# Nanobody mutations at a cupin surface

A glutamate on one strand of the target, a cupin from Alteromonadaceae, offers a binder three things at once: a negative charge, backbone groups for hydrogen bonding and a short carbon stem to rest against.

Target sequence: MLNQDYSKAVTIFTAKQPYEPSPATHVWRKKLEREQAEAGRATSIVRYDPGASFATHQHPHGEEILVLEGVFSDASGDYPAGSYIRNPAGTEHAPWSREGCELLVKLCYFQPGDLQTVRINTAKAGWHQGHAREHKVLPLHQFNGQITELVWLGEGHCWRPVIPAGGLEMLVIEGTLQHSQTLLPAGTWLRCPQALCDRFDVVTGPARLFVKTGHLPMETK

Starting nanobody (VHH): EVQLVESGGGLVQPGGSLRLSCAASGFTFSDYSMSWVRQAPGKGLEWIGTIGRSGIRQYNPSLKSLVTISRDNSKNTLYLQMNSLRAEDTATYYCAARQNWDDVSDVDGMEYWGQGTTVTVSS

The predicted pose of the binder on its target:
């Protein structure tokens, strides 16, 4: 179990984190949160070495992937950096990476009935205007109160996200944010319950973020 | 202040090899993807390749067999090894930096540029 107290904010500077072995040879990971060893909800940064492949496997509870670097491949195609992929529950594939890749991978966050396959090259997609000129949004997926999007923030912008009861998670892809006195450079992963994070300032912009809200287990009394 | 300083250029005979270096300062080198770009006399910019923060490399397909990009984060230095050089490889070679990996071949996405080092391939 890793980072399973969802009442606490968690900040991880993944650039400083060492890669660990995975069950697959030449596939490595940086664990960010994990319900169980090899089952349940898990979020990791994953690296495929050049030429790496992973045996055919099913995603019984779904898989989301954001390609951070390189090219990720499966039978459906080649997915360069910026690609966002959803593989619904019950699907299977045998992925590989000829030149290597780095991914953000989320397992088992799909709600019941969320069966949509998604393939978006966000490097070529259009951005929508947000609440301010310095705030733009690229929708990725939405289901039952879970919202997944990219967020673009102009330099110097003060961003105040609306955080639902199911919390906020983000990965800083580009730029540097600040929360309180802590700098959050590119590669920072942050998870925050509704009550604990209310403001992020862009220190070096533009900033580009992977943001997911409403997906974390709610604390019960 | 950000600085990228290329070195190692010069005159080399056809078929020869050359190693260029780029010393970086003024930013956190390990957080950036690093690229090499060249410009032959009278030509536009040509992307050579990019090495990401994790060490993953992507190359211009037309140059892939001739070049190797590496980085040493402990020395804040980017390297370009070129082999089997031809007269058409005569160019000014630039080091460039960007934070993200998407569309790495787009030279308009580079945030910082070096001044360049000139390589002349001539007998």
């Amino acid at each position: 179990m890793l980072n399973q107290d969802y009442s606490k904010a968690v900040t991880i500077f993944t650039a400083k984190q060492p890669y660990e072995p995975s069950p697959a040879t030449h596939v490595w990971r940086k664990k960010l949160e994990r319900e169980q060893a090899e089952a349940g909800r898990a979020t990791s940064i994953v690296r495929y070495d050049p030429g790496a492949s992973f045996a055919t496997h099913q995603h019984p509870h779904g898989e989301e992937i954001l390609v951070l670097e390189g090219v990720f491949s499966d039978a459906s195609g080649d997915y360069p950096a910026g690609s966002y992929i959803r593989n619904p529950a019950g699907t299977e594939h045998a992925p590989w990476s000829r030149e290597g890749c780095e991914l953000l991978v989320k397992l088992c966050y799909f709600q019941p009935g969320d069966l949509q396959t998604v393939r978006i090259n966000t490097a070529k997609a259009g951005w929508h205007q947000g609440h301010a000129r310095e705030h733009k949004v690229l929708p990725l997926h939405q289901f039952n109160g879970q919202i997944t999007e990219l967020v673009w923030l102009g330099e110097g912008h003060c961003w105040r996200p609306v955080i639902p009861a199911g919390g906020l998670e983000m990965l800083v892809i580009e730029g540097t944010l600040q929360h309180s006195q802590t700098l959050l450079p590119a590669g920072t992963w942050l998870r925050c319950p509704q009550a604990l994070c209310d403001r992020f300032d862009v220190v070096t912009g533009p900033a580009r973020l992977f943001v997911k809200t409403g997906h974390l287990p709610m604390e019960t009394k | 202040e950000v600085q990228l300083v290329e070195s190692g250029g010069g005159l080399v005979q056809p078929g020869g090899s050359l190693r260029l270096s780029c010393a970086a300062s003024g930013f956190t080198f390990s957080d950036y993807s690093m690229s090499w770009v060249r410009q032959a006399p009278g030509k536009g910019l040509e992307w050579i390749g990019t090495i990401g923060r994790s060490g993953i490399r992507q190359y211009n397909p037309s140059l892939k067999s001739l070049v190797t990009i590496s980085r040493d984060n402990s020395k804040n230095t980017l390297y370009l090894q070129m082999n089997s050089l031809r007269a058409e490889d005569t160019a000014t070679y630039y080091c460039a930096a960007r934070q993200n990996w998407d569309d790495v071949s787009d030279v308009d996405g580079m945030e910082y540029w070096g001044q360049g080092t000139t390589v002349t391939v001539s007998s």

Every structure and binding effect described here comes from computation, not experiment. Numbering is sequential along each chain and follows no antibody scheme.

That glutamate is target Glu69, which initially meets the binder's Arg53 and Ser54 from CDR2 and Trp101 from CDR3. Each step mutates the current lead, and its mutations carry forward only if the variant ranks higher.

## Step 1: S33G

Is the S33G variant likely to gain or lose affinity?

Prediction: Likely to lose a great deal. Binder Ser33, in CDR1, only grazes target Glu69, yet the glycine variant cannot be placed reliably. So small a contact hardly explains this; glycine may loosen the loop.

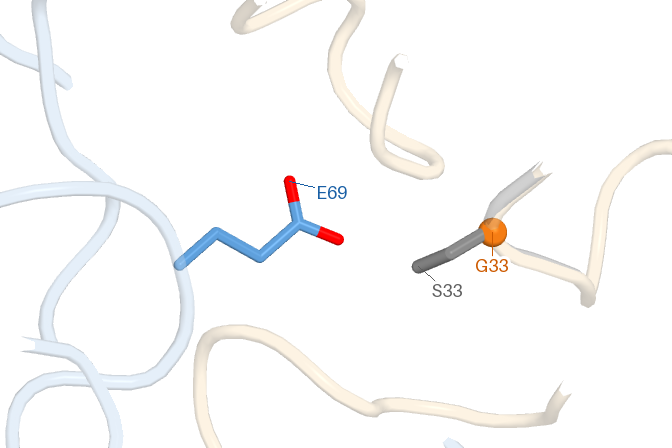
S33G overlaid on the earlier pose near target Glu69, with the old side chain gray, the new orange and target residues blue. Dashes in these pictures mark polar contacts in a single prediction; the description keeps to bonds found in a majority of the models.

## Step 2: Q99Y

What happens to binding when the binder carries Q99Y?

Prediction: It probably improves, making this the current lead. In CDR3, tyrosine keeps glutamine's contact with target Glu174 and its hydrogen bond to the Gly175 backbone, while also lying against Gly175. Elsewhere, binder Ile56 and Trp101 gain hydrogen bonds to target Glu69 and Leu68 respectively, and binder Arg53 loses its salt bridge to Glu69. The benefit may come partly from this resettling.

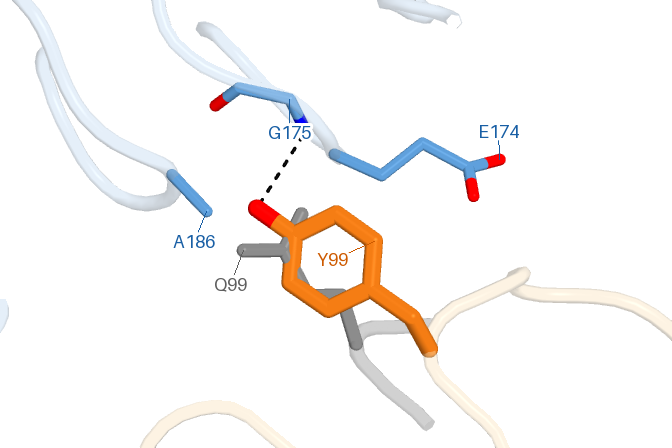
Q99Y with target Glu174, Gly175 and Ala186.

## Step 3: Q58H

Is binding lower or higher after Q58H?

Prediction: Lower. Like glutamine, histidine at this CDR2 position rests on target Gly70. It adds a hydrogen bond to target Glu99, but binder Asp102 loses its salt bridge to target Arg208, which may outweigh the gain.

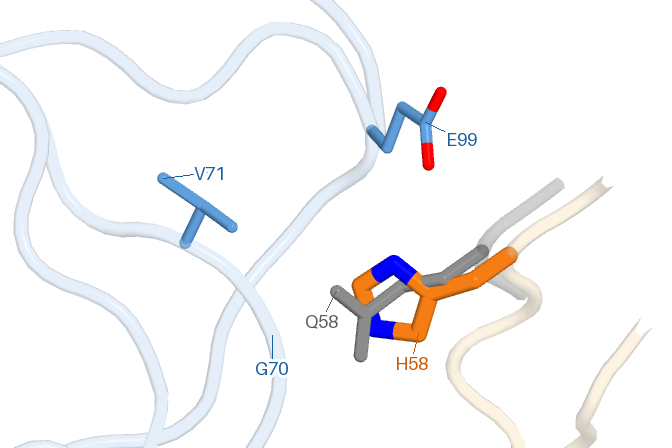
Q58H with target Gly70, Val71 and Glu99.

## Step 4: G55A

At a best estimate, does G55A strengthen, weaken or preserve binding?

Prediction: Weakens it. Either residue at this CDR2 position only brushes target Arg47 and Glu69. Binder Ser54 gains a hydrogen bond to target Glu102, but CDR3 loses its hydrogen bond to target Leu68 and salt bridge to Arg208. The added methyl may shift how the binder sits.

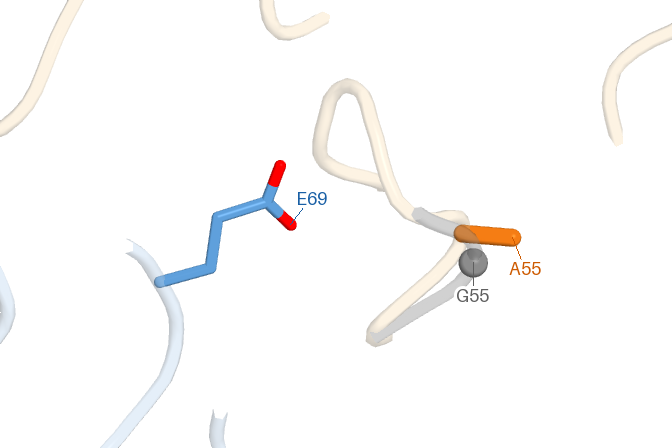
G55A beside target Glu69.

## Step 5: Q58V

What is the expected outcome of Q58V?

Prediction: Greatly diminished binding. Binder Gln58 lies against target Gly70, whereas valine leaves the binding geometry uncertain. Its short, branched side chain may not reach that surface.

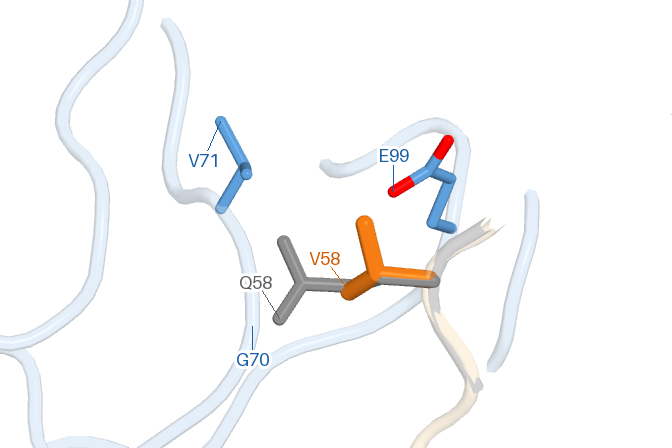
Q58V overlaid on the earlier pose, with target Gly70, Val71 and Glu99.

## Step 6: R53S

Does R53S cost anything in binding?

Prediction: Yes, a lot. Binder Arg53 hydrogen-bonds through its backbone to target Glu69 and through its side chain to the backbone of target Ile173. Serine is probably too short for the latter, and no dependable complex emerges.

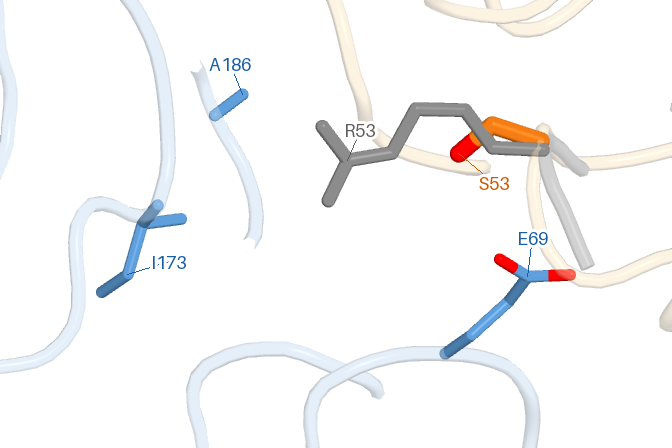
R53S overlaid on the earlier pose, with target Glu69, Ile173 and Ala186.

## Step 7: Y99F/N100F

Is Y99F/N100F likely to gain or lose affinity?

Prediction: Likely to lose heavily. Binder Tyr99 sheds its hydroxyl beside target Glu174 and Gly175, while Asn100, which skims target Glu174 and Arg208, becomes bulky and nonpolar. The variant has no reliable placement, and either mutation could be responsible.

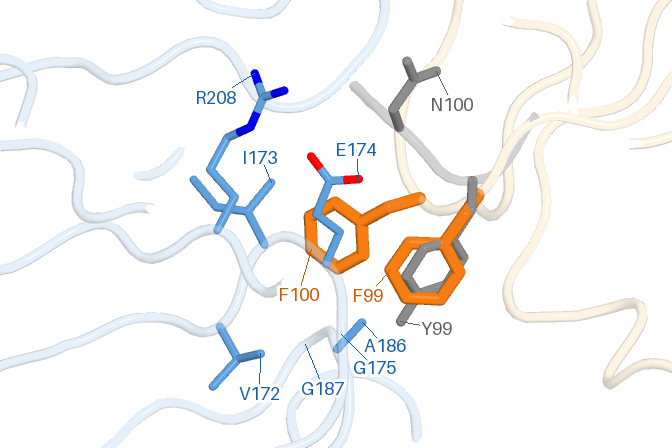
Y99F/N100F overlaid on the earlier pose, with target Glu174, Gly175 and Arg208.

## Step 8: I56L

What happens to binding with I56L?

Prediction: It probably deteriorates sharply. Binder Ile56, in CDR2, nestles against target Glu69, Gly100 and Cys101. Leucine is equally large but branches farther out, and the lack of a convincing complex suggests that shape matters here.

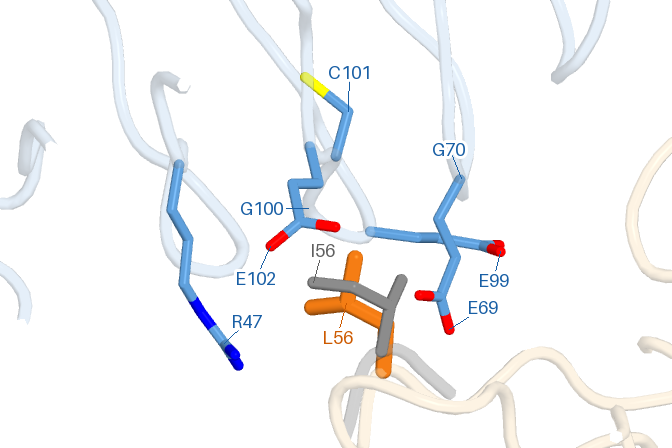
I56L with target Glu69, Gly100 and Cys101.

## Step 9: R53Y/Q58H

Is binding lower or higher after R53Y/Q58H?

Prediction: Much lower. The CDR2 side chains that meet target Ile173 and Gly70 both change, and the binder's position becomes uncertain. Q58H was already unfavorable alone; replacing arginine plausibly adds to the damage.

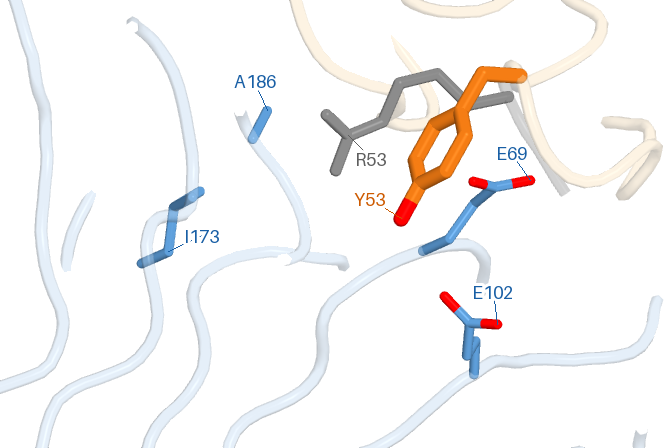
R53Y overlaid on the earlier pose, with target Glu69, Glu102 and Ile173.

## Step 10: R53H

Would you estimate that R53H strengthens, weakens or preserves binding?

Prediction: Weakens it greatly. No trustworthy arrangement is found. Histidine can donate a hydrogen bond but, like serine, probably lacks arginine's reach toward the backbone of target Ile173.

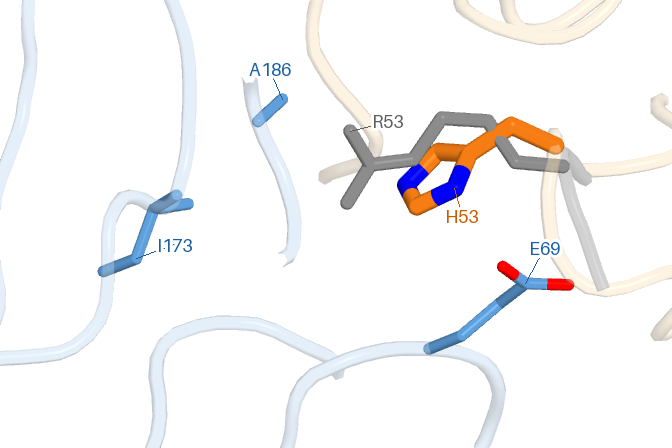
R53H overlaid on the earlier pose, with target Glu69, Ile173 and Ala186.

## Step 11: I56V/N100Y

What is the expected outcome of I56V/N100Y?

Prediction: Severely diminished binding. Valine removes a carbon from the side chain facing target Glu69, Gly100 and Cys101, while tyrosine adds bulk near target Glu174 and Arg208. The complex is unresolved, and the two effects cannot be separated.

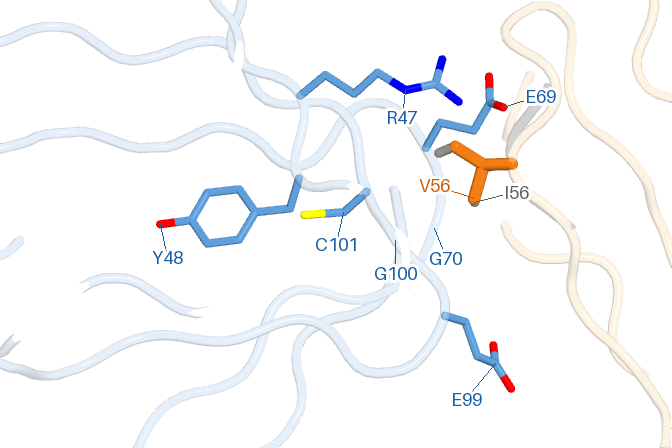
I56V overlaid on the earlier pose, with target Glu69, Gly100 and Cys101.

## Step 12: Y99N/W101Q

Does Y99N/W101Q cost anything in binding?

Prediction: Yes, the loss is large. Binder Tyr99 covers target Glu174 and Gly175, and binder Trp101 touches target Leu66, Leu68, Ala81, Gly82, Ile173 and Arg208. Exchanging both rings for smaller amides may remove too much packing, and no clear binding mode remains.

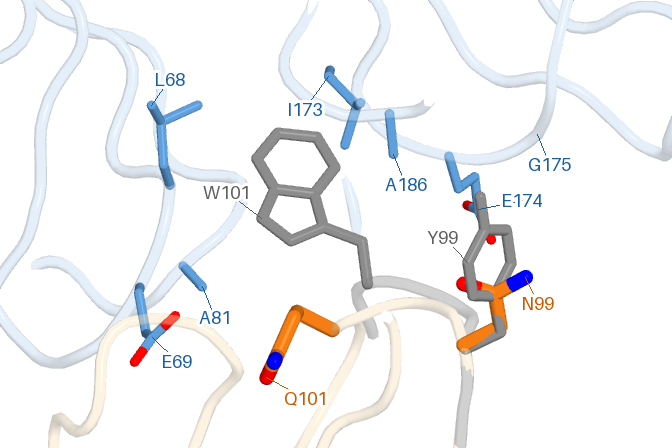
Y99N/W101Q overlaid on the earlier pose, with target Leu68, Ala81 and Glu174.

## Step 13: W101L/D102E

Is W101L/D102E likely to gain or lose affinity?

Prediction: Likely to gain, and it becomes the current lead. Binder Leu101 gives up tryptophan's broad contacts and hydrogen bond to target Leu68, settling against target Glu69. Binder Glu102, one carbon longer than aspartate, keeps the salt bridge to target Arg208 and adds packing against Gly82 and Ala123. Either mutation, or their combination, could supply the benefit.

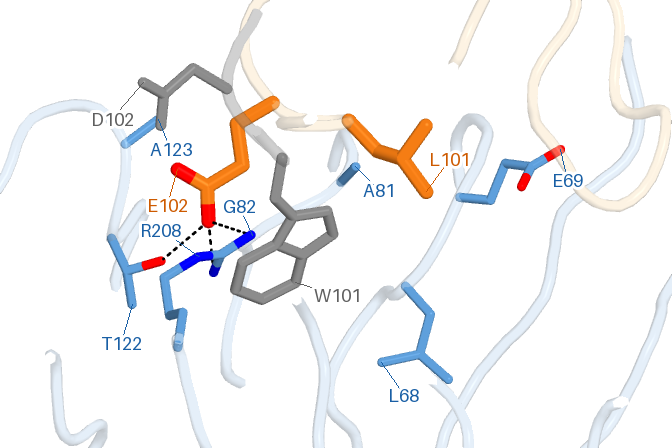
W101L/D102E with target Glu69, Gly82, Ala123 and Arg208.

## Step 14: Y99H/L101K

What happens to binding with Y99H/L101K?

Prediction: It probably deteriorates badly. Binder Lys101 keeps leucine's contact with target Glu69 and adds a salt bridge, but His99 holds only target Glu174, losing Gly175. Binder Ile56 also loses its backbone hydrogen bond to Glu69, and packing against target Gly70 and Gly82 disappears. The new charge pair apparently cannot compensate.

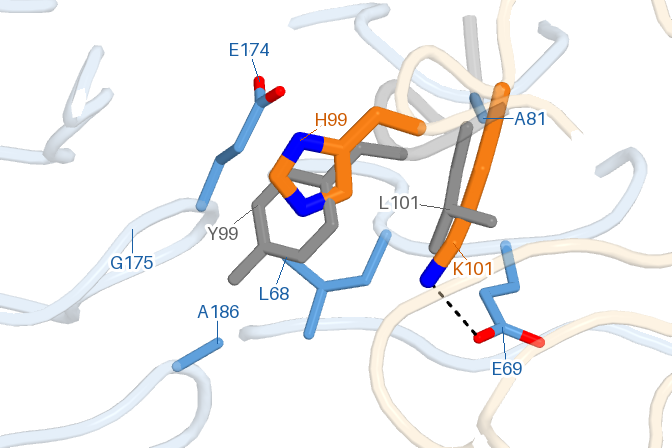
Y99H/L101K with target Glu69, Glu174 and Gly175.

## Step 15: I56K/L101Y

Is binding lower or higher after I56K/L101Y?

Prediction: Far lower. Two nonpolar binder side chains touching target Glu69 give way to a charged chain and a larger ring. Either might spoil the fit, but the modelled complex is too uncertain to show how.

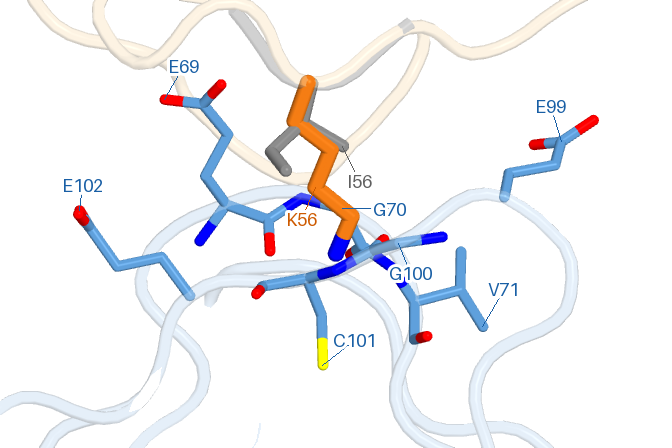
I56K overlaid on the earlier pose, with target Glu69, Gly100 and Cys101.

## Step 16: Y99Q

At a best estimate, does Y99Q strengthen, weaken or preserve binding?

Prediction: Strengthens it, so the current lead returns to glutamine. Binder Gln99 retains the contact with target Glu174 and the hydrogen bond to the Gly175 backbone. Packing against target Gly175 and Gly70 is lost, and binder Glu111 sits near the like-charged Glu174, so the contacts do not explain the gain. Tyrosine ranked higher before W101L/D102E, suggesting that the preference depends on its CDR3 neighbors.

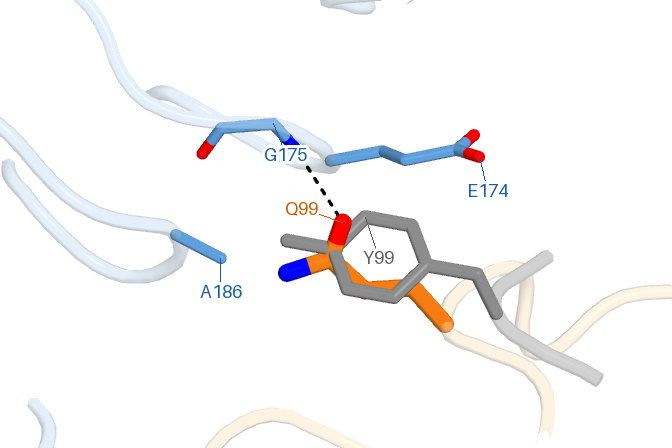
Y99Q with target Glu174, Gly175 and Ala186.

## Step 17: I56R

What is the expected outcome of I56R?

Prediction: Greatly diminished binding. The variant finds no convincing position. Despite nearby acidic residues, the patch formed by target Glu69, Gly100 and Cys101 seems to suit compact isoleucine better than a long, positive side chain.

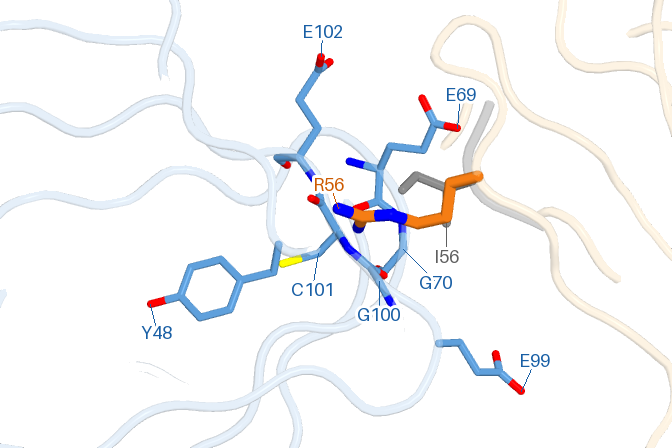
I56R overlaid on the earlier pose, with target Glu69, Gly100 and Cys101.

## What does this target want from a binder?

The best design overall comes from step 16. It differs from the start only by W101L/D102E, yet ranks far higher in predicted binding and has a confidently modelled interface.

Final sequence: EVQLVESGGGLVQPGGSLRLSCAASGFTFSDYSMSWVRQAPGKGLEWIGTIGRSGIRQYNPSLKSLVTISRDNSKNTLYLQMNSLRAEDTATYYCAARQNLEDVSDVDGMEYWGQGTTVTVSS

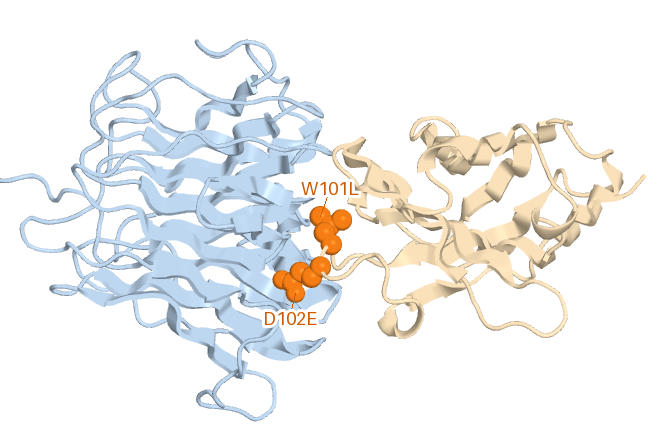
The final complex, with the target pale blue, the binder pale orange and the W101L/D102E side chains as orange spheres.

The predictions favor a CDR2 that holds target Glu69 through backbone hydrogen bonds from binder Gly52, Ser54 and Ile56. In that loop they prefer isoleucine's shape at 56, arginine's reach at 53, glycine at 55 and glutamine at 58. Outside it, they favor keeping binder Ser33, while framework Lys64, never varied, pairs with target Glu99.

In CDR3, they favor nonpolar Leu101 against target Glu69 together with acidic Glu102 bridging to target Arg208. Alongside that pair, glutamine is preferred at binder position 99, where it hydrogen-bonds to the backbone of target Gly175.

They disfavor even conservative changes at the CDR2 positions tested, and both variants with an aromatic residue at binder position 100 rank poorly. Although the site is rich in glutamates, every variant that adds lysine or arginine is predicted to bind much more weakly.